# Minibinder variants against a bacterial acylphosphatase

Target, bacterial acylphosphatase: MKGTRWLFSGRVQGVGFRWTCAERARLLGLDGWVRNLPDGRVEVLAQGPAGLVRQLLDHMKSNPGSIHVDTVTESPEPAEPAEPGFRVRR

Starting minibinder: MNLSKEERKKVAKKFIKLVEKYLEEAKKEGLDYSAEPAEILKEDIEEDLKRGYKLEDLIAQYNFVKSINSEELKEFKKEFDEIFNKAVN

Structure prediction before any mutation:
């Protein structure tokens, strides 16, 4: 299992992104976290099987609810021991 | 929908008070995890108030609350909806 890091830009803060992301990630059994950044972006770390990590990304890019994703920057994240579960972070 | 900036701020304060009431009740009942979306909502409202709490923020938060699928938050969602509908009518 490997971690993937995303930076989401667009109308992604104040629109339920963090909860939507955490709820879906938990349903998929992924570990990691989501947080708002001071610059208006949302940062996500997702850890788990690659296919399920892709499903989380596809879901968030489908612009559920009032979410509107303009861009996503993806980078690999070195695996670190993940606490079980998916958390909304500060 | 035609709400002044001051009216939107009053509505935002009502939402915050509702969230605070619910979080206190959930803490007494040991339901902290199930209260997470309400806690996130409060953080979003507080941040949006710093930026003027636009009408689109109010609508986005209403849509967020409607999307919460939680039996534990059923009464919270009902009271939230009542505040929203009273403000827009």
């Amino acid at each position: 299992m490997k971690g993937t890091r995303w930076l989401f830009s667009g109308r992604v803060q104040g629109v339920g992104f963090r909860w939507t992301c955490a709820e879906r990630a938990r349903l998929l059994g992924l570990d990691g976290w989501v947080r708002n950044l001071p610059d208006g972006r949302v940062e996500v770390l997702a850890q788990g099987p690659a296919g399920l990590v892709r499903q989380l990304l596809d879901h968030m890019k489908s612009n559920p609810g009032s979410i509107h994703v303009d861009t996503v920057t993806e980078s690999p994240e070195p695996a670190e021991p993940a606490e079980p579960g998916f958390r909304v972070r500060r | 929908m035609n709400l002044s900036k001051e009216e939107r701020k009053k509505v935002a304060k009502k939402f915050i008070k509702l969230v605070e009431k619910y979080l206190e009740e959930a803490k007494k009942e040991g339901l902290d995890y199930s209260a997470e979306p309400a806690e996130i909502l409060k953080e979003d409202i507080e941040e949006d108030l710093k930026r003027g709490y636009k009408l689109e923020d109010l609508i986005a938060q209403y849509n967020f609350v409607k999307s919460i699928n939680s039996e534990e938050l059923k009464e919270f969602k009902k009271e939230f909806d009542e505040i929203f509908n009273k403000a827009v009518n």

All structures and outcomes below were computed from predicted models of the interface, and none was measured.

## Helices 2 and 3

The first variant, E36→S/I40→V/D48→E/E56→K, was predicted to bind far worse than its parent, the starting design. In that parent, E36 had rested on target W19 and formed a salt bridge with target R26, while I40 lay against target W19 and V88. D48 had grazed target G14, and E56 had met target R11 through packing and a backbone hydrogen bond. The variant could not be placed reliably on the target. Shorter side chains beside W19 and a lysine facing an arginine were both plausible liabilities, but no single swap could be blamed.

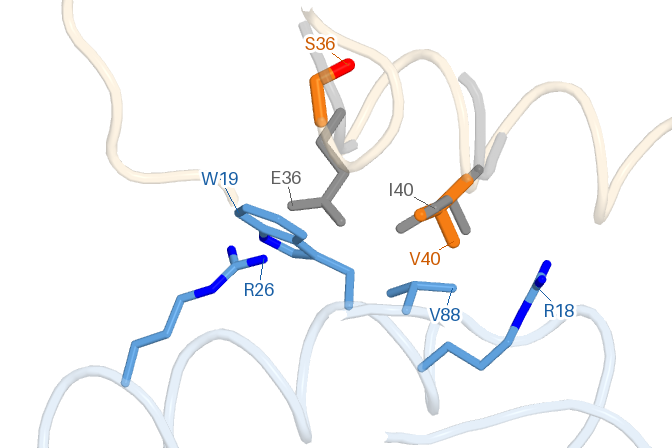
I40→V and E36→S near target R18, W19, R26 and V88, with old side chains in gray, new ones in orange and target residues in blue. Each close-up shows one of several predicted models, with close polar atoms joined by dashes; the text counts only contacts that most of the models share.

A60→L was flagged for a steep drop in predicted affinity. The alanine, on helix 3, had nestled against target V15, and with leucine the model found no convincing binding arrangement. Although leucine is also hydrophobic, the space there probably had room for little more than a methyl group.

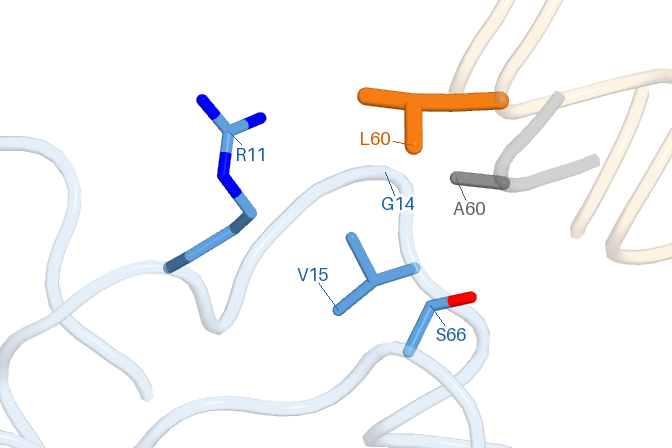
A60→L with target R11, G14, V15 and S66.

The E43→K variant's modelled grip was much looser than the parent's. E43, on helix 2, had formed a salt bridge with target R18, and its replacement left no dependable model of the complex. The charge reversal likely turned an attraction into a repulsion.

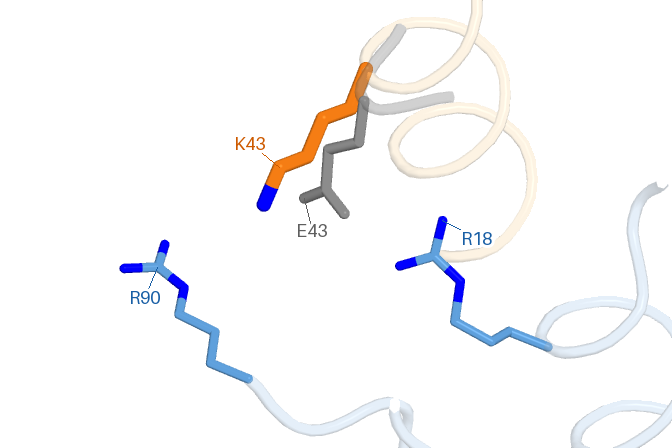
E43→K with target R18 and R90.

## Around target W19

With P37→G in place, predicted binding fell. The proline ring on helix 2 had lain against target W19, which glycine hardly reached. Binder I40 gained packing against target R18, and binder I68 against W19. However, E36 came off W19, A60 came off target V15, and N63 lost its hydrogen bond to target S66. Losses on both helices suggested that proline helped seat the whole binder, as well as covering the tryptophan.

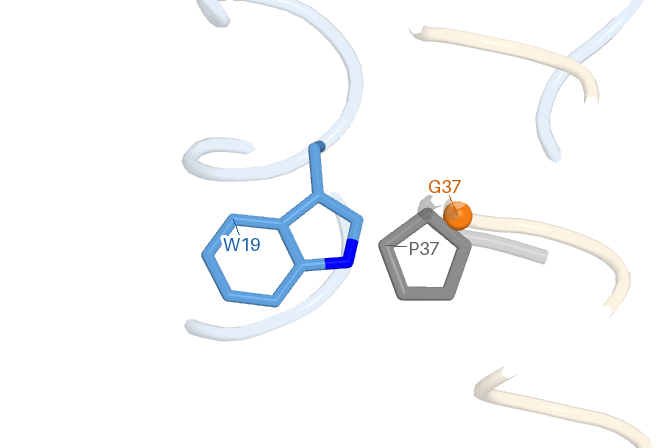
P37→G beside target W19.

For I68→L, the computed call was better binding, and this variant became the parent. The isoleucine, in a binder loop, had only brushed target W19, whereas leucine packed against it. The two residues are the same size, but leucine branches farther from the backbone, which may have brought its methyl groups within easier reach of the indole ring.

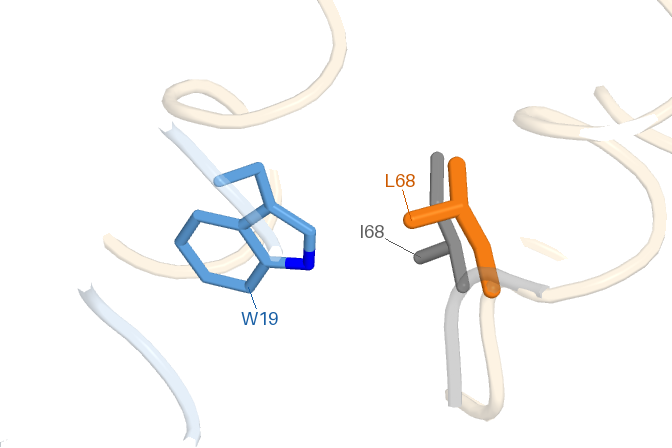
I68→L beside target W19.

Y33→H/E36→D/D48→E/L68→I weakened predicted binding relative to the new parent. Binder position 33 had no lasting target contact with either residue. Aspartate at 36, one carbon shorter than glutamate, held neither the packing on target W19 nor the salt bridge to target R26. E48 only skimmed target Q13 and G14, and isoleucine at 68 again made marginal contact with W19. Binder E56 also lost its backbone hydrogen bond to target R11. Thinner coverage of W19 was a reasonable explanation, though the swaps were not separated.

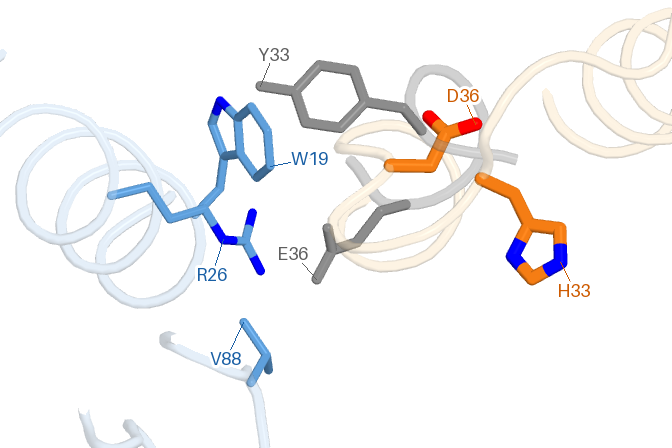
E36→D and Y33→H with target W19, R26 and V88.

L68→E registered a decline in predicted affinity. The glutamate gave up leucine's packing on target W19 and formed a salt bridge with target R26, and the binder sat differently on the target. The new charge pair apparently did not make up for the lost hydrophobic contact and the altered seating.

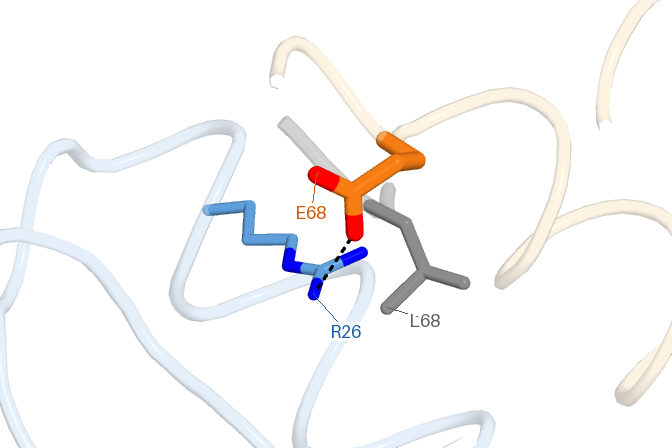
L68→E with target R26, the old binder superimposed on the new pose.

## The target's G14 loop and the binder's outer positions

The D48→N variant held the target more tightly in the model and took over as parent. On helix 2, aspartate had made only glancing contact with target G14, but asparagine hydrogen-bonded to that residue's backbone. Binder D44 also gained a hydrogen bond to the backbone of target G16. Asparagine has nearly the shape of aspartate, yet it is neutral and can donate hydrogen bonds, which probably suited the exposed backbone of this glycine-rich loop.

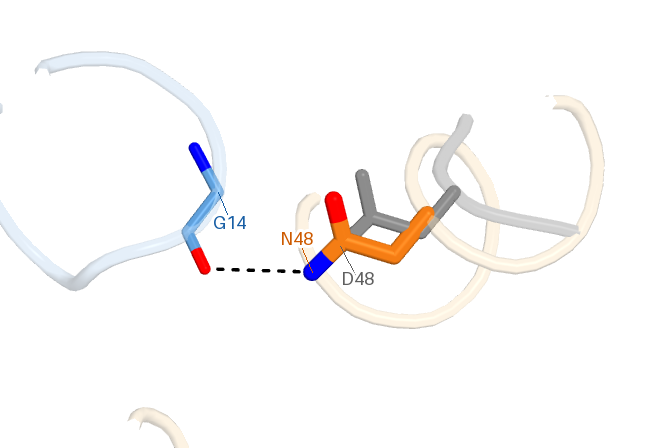
D48→N beside target G14.

With K9→E/I40→L/Q61→D/D81→F in place, predicted binding rose, and all four swaps were carried into the next parent. Position 9 on helix 1 and position 81 on helix 4 had no consistent target contact before or after. Position 61 on helix 3 still only grazed target G14, and L40 packed against target W19 and V88 as isoleucine had. A better fit at 40 or a change in the binder's overall charge might have helped, but the contacts did not explain the gain or single out a swap.

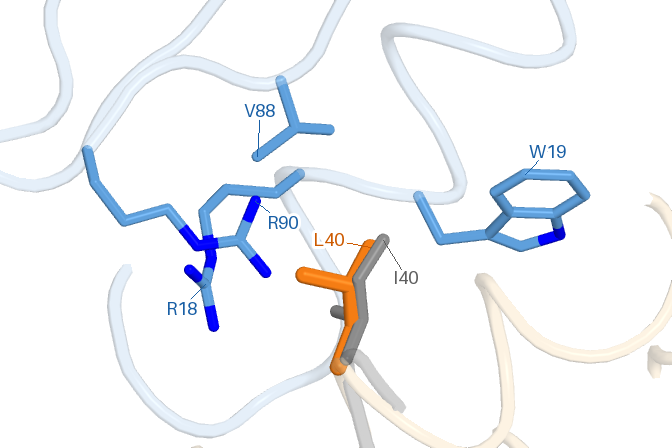
I40→L with target R18, W19, V88 and R90.

K10→E was computed to make essentially no difference, so the parent was kept. Neither residue at this helix 1 position engaged the target. Unlike the charge reversal at binder position 43, this one had no partner across the interface to disturb.

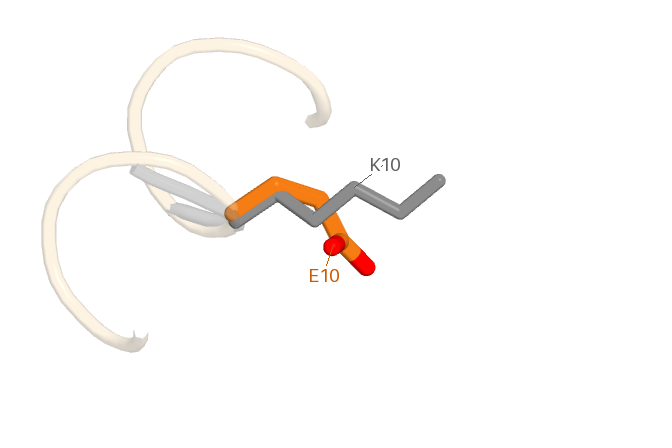
K10→E, with no target residue near enough to be drawn.

## Target W19, R11 and S66

Predicted binding deteriorated sharply with P37→K/D57→N/D61→I/L68→I. K37 still lay against target W19, and I61 stayed at the fringe of target G14. Binder L68 only brushed W19 in this parent, whereas the variant's I68 packed against it, as did binder L73. Binder E36, however, came away from that ring. On helix 3, the neutral N57 lost aspartate's salt bridge to target R11, and E56 lost both its packing and its backbone hydrogen bond there. Releasing R11 may have outweighed the added contact with W19, although the cost could not be assigned to one swap.

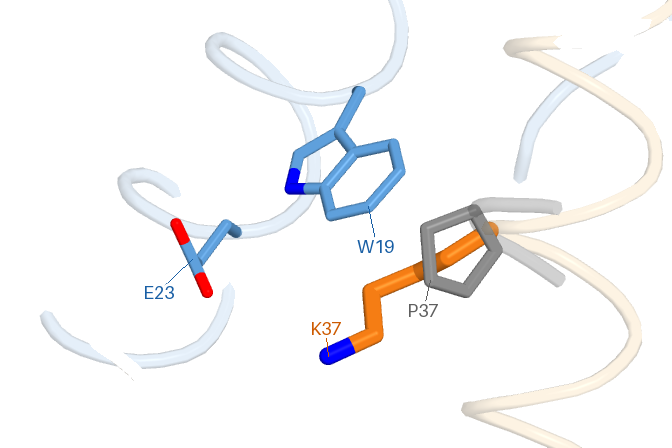
P37→K with target W19 and E23.

P37→G, now made in the current parent, was flagged for a large fall in predicted affinity. Glycine again scarcely touched target W19. Binder L68 gained packing on the ring, but the earlier losses recurred: E36 from target W19, A60 from target V15 and N63 from target S66. The same pattern in two backgrounds strengthened the inference that proline helped position both helices.

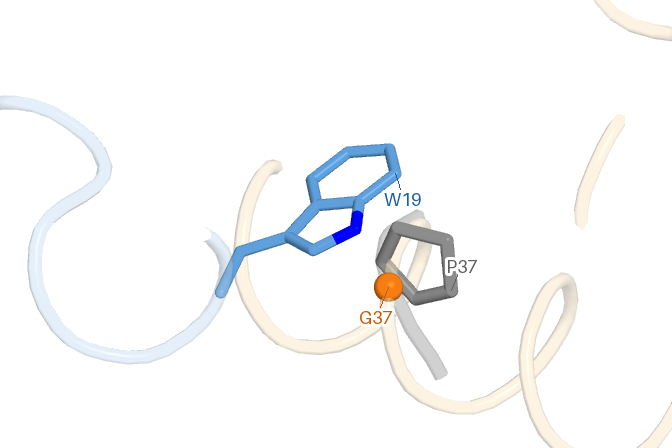
P37→G in the later parent, beside target W19.

The N63→K variant's predicted grip was about as tight as before, and the swap was not adopted. Asparagine on helix 3 had hydrogen-bonded to target S66, while lysine only skirted target G65 and S66. That bond therefore seemed dispensable, and its loss was probably not the main problem with P37→G.

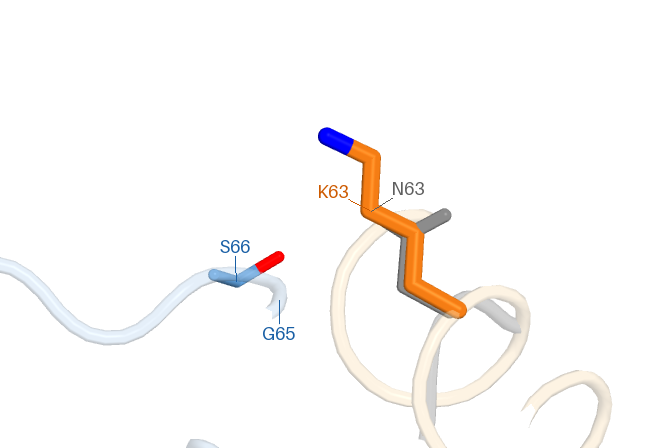
N63→K with target G65 and S66.

## Helix 2 and its neighbors

With L41→H in place, modelled binding dropped. Neither side chain kept up any contact with the target, so the interface contacts offered no explanation. Position 41 lay on helix 2 between the target-facing L40 and D44, and a more polar residue may have disturbed the binder's own packing.

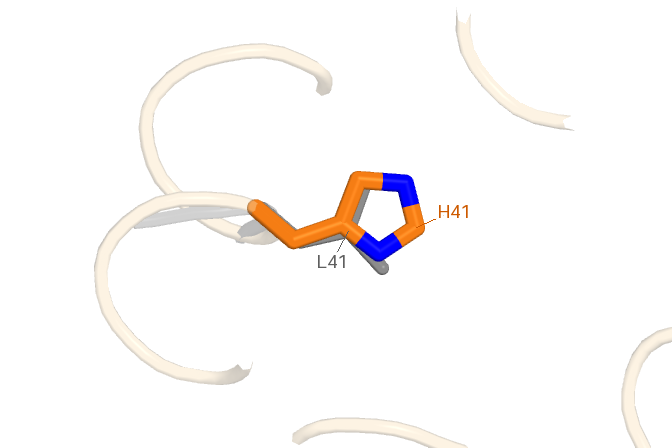
L41→H, with no target residue within drawing range.

For E36→D/E43→K/E56→L/F64→Y, the computed call was much worse binding. In the parent, E36 had engaged target W19 and R26, and E43 had formed salt bridges with target R18 and R90. E56 had held target R11 by a salt bridge, packing and a backbone hydrogen bond, while F64 on helix 3 lay against target G16 and W19. No credible binding arrangement emerged for the variant. E43→K had been very damaging alone and might have sufficed here, so the result said little about the other swaps, including the hydroxyl added at 64.

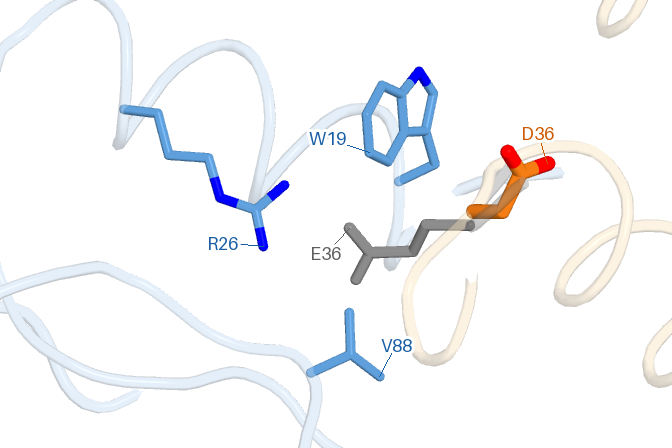
E36→D with target W19, R26 and V88, the variant superimposed on the earlier design's pose.

L40→Y greatly weakened predicted binding. Tyrosine packed against target W19 and V88 just as leucine had, so the contact partners did not account for the drop. Both isoleucine and leucine had been accommodated there, suggesting that the larger, rigid ring or its hydroxyl fitted the space poorly.

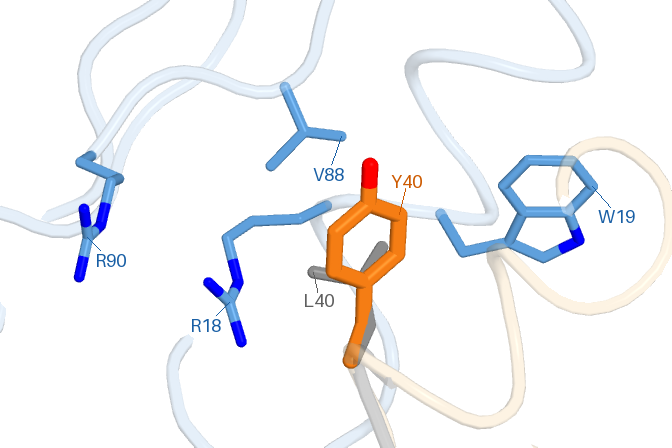
L40→Y with target R18, W19, V88 and R90.

D44→L registered a severe loss of predicted affinity, with no trustworthy placement on the target. The aspartate had packed against target G14, hydrogen-bonded to the backbone of target G16 and formed a salt bridge with target R18. Leucine could supply neither polar interaction, and probably put a hydrophobic group where the loop and the arginine needed a carboxylate.

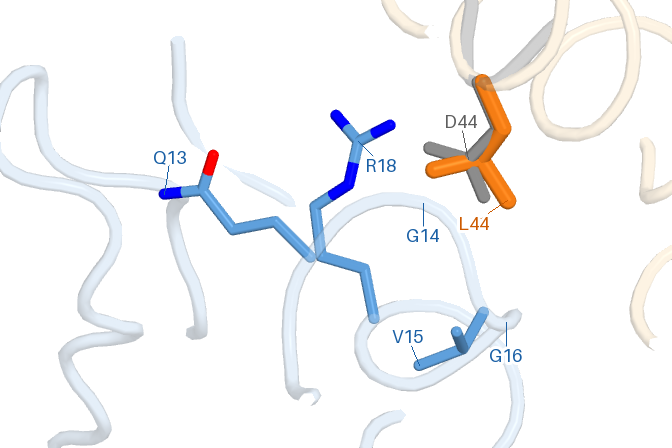
D44→L with target Q13, G14, V15, G16 and R18, the variant superimposed on the earlier design's pose.

## The whole interface

The best design carried K9→E/I40→L/D48→N/Q61→D/I68→L/D81→F. It was predicted to bind far better than the starting design, and its interface was modelled with confidence.

Best design: MNLSKEEREKVAKKFIKLVEKYLEEAKKEGLDYSAEPAELLKEDIEENLKRGYKLEDLIADYNFVKSLNSEELKEFKKEFFEIFNKAVN

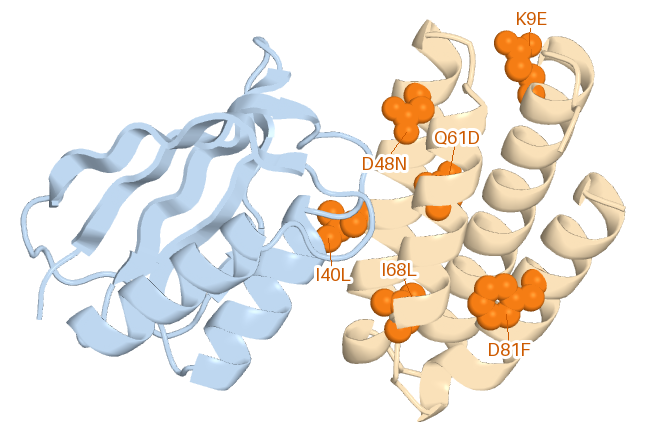
The final complex, with the target in pale blue, the binder in pale orange and the side chains changed from the start as orange spheres.

The predictions favored acidic binder residues opposite the target's arginines: E43 for R18 and R90, D44 for R18, E36 for R26, and E56 and D57 for R11. The evidence was strongest at 43 and 44, where single swaps were very costly. Positions 36, 56 and 57 were changed only in combinations. Along the target's G14–G16 loop, the models preferred short polar side chains able to hydrogen-bond to backbone, namely D44 and N48, together with a small alanine at 60 against V15.

Around target W19, they favored close-fitting nonpolar contact from P37, a medium aliphatic residue at 40, and F64, which was never changed alone. Leucine at 68 helped when introduced, although its contact with W19 was marginal in the best design. Leucine was also preferred to histidine at 41, despite not engaging the target, while positions 10 and 63 tolerated the swaps tried. The predictions argued against lysine at 43, leucine at 44 or 60, tyrosine at 40, glycine at 37 and glutamate at 68.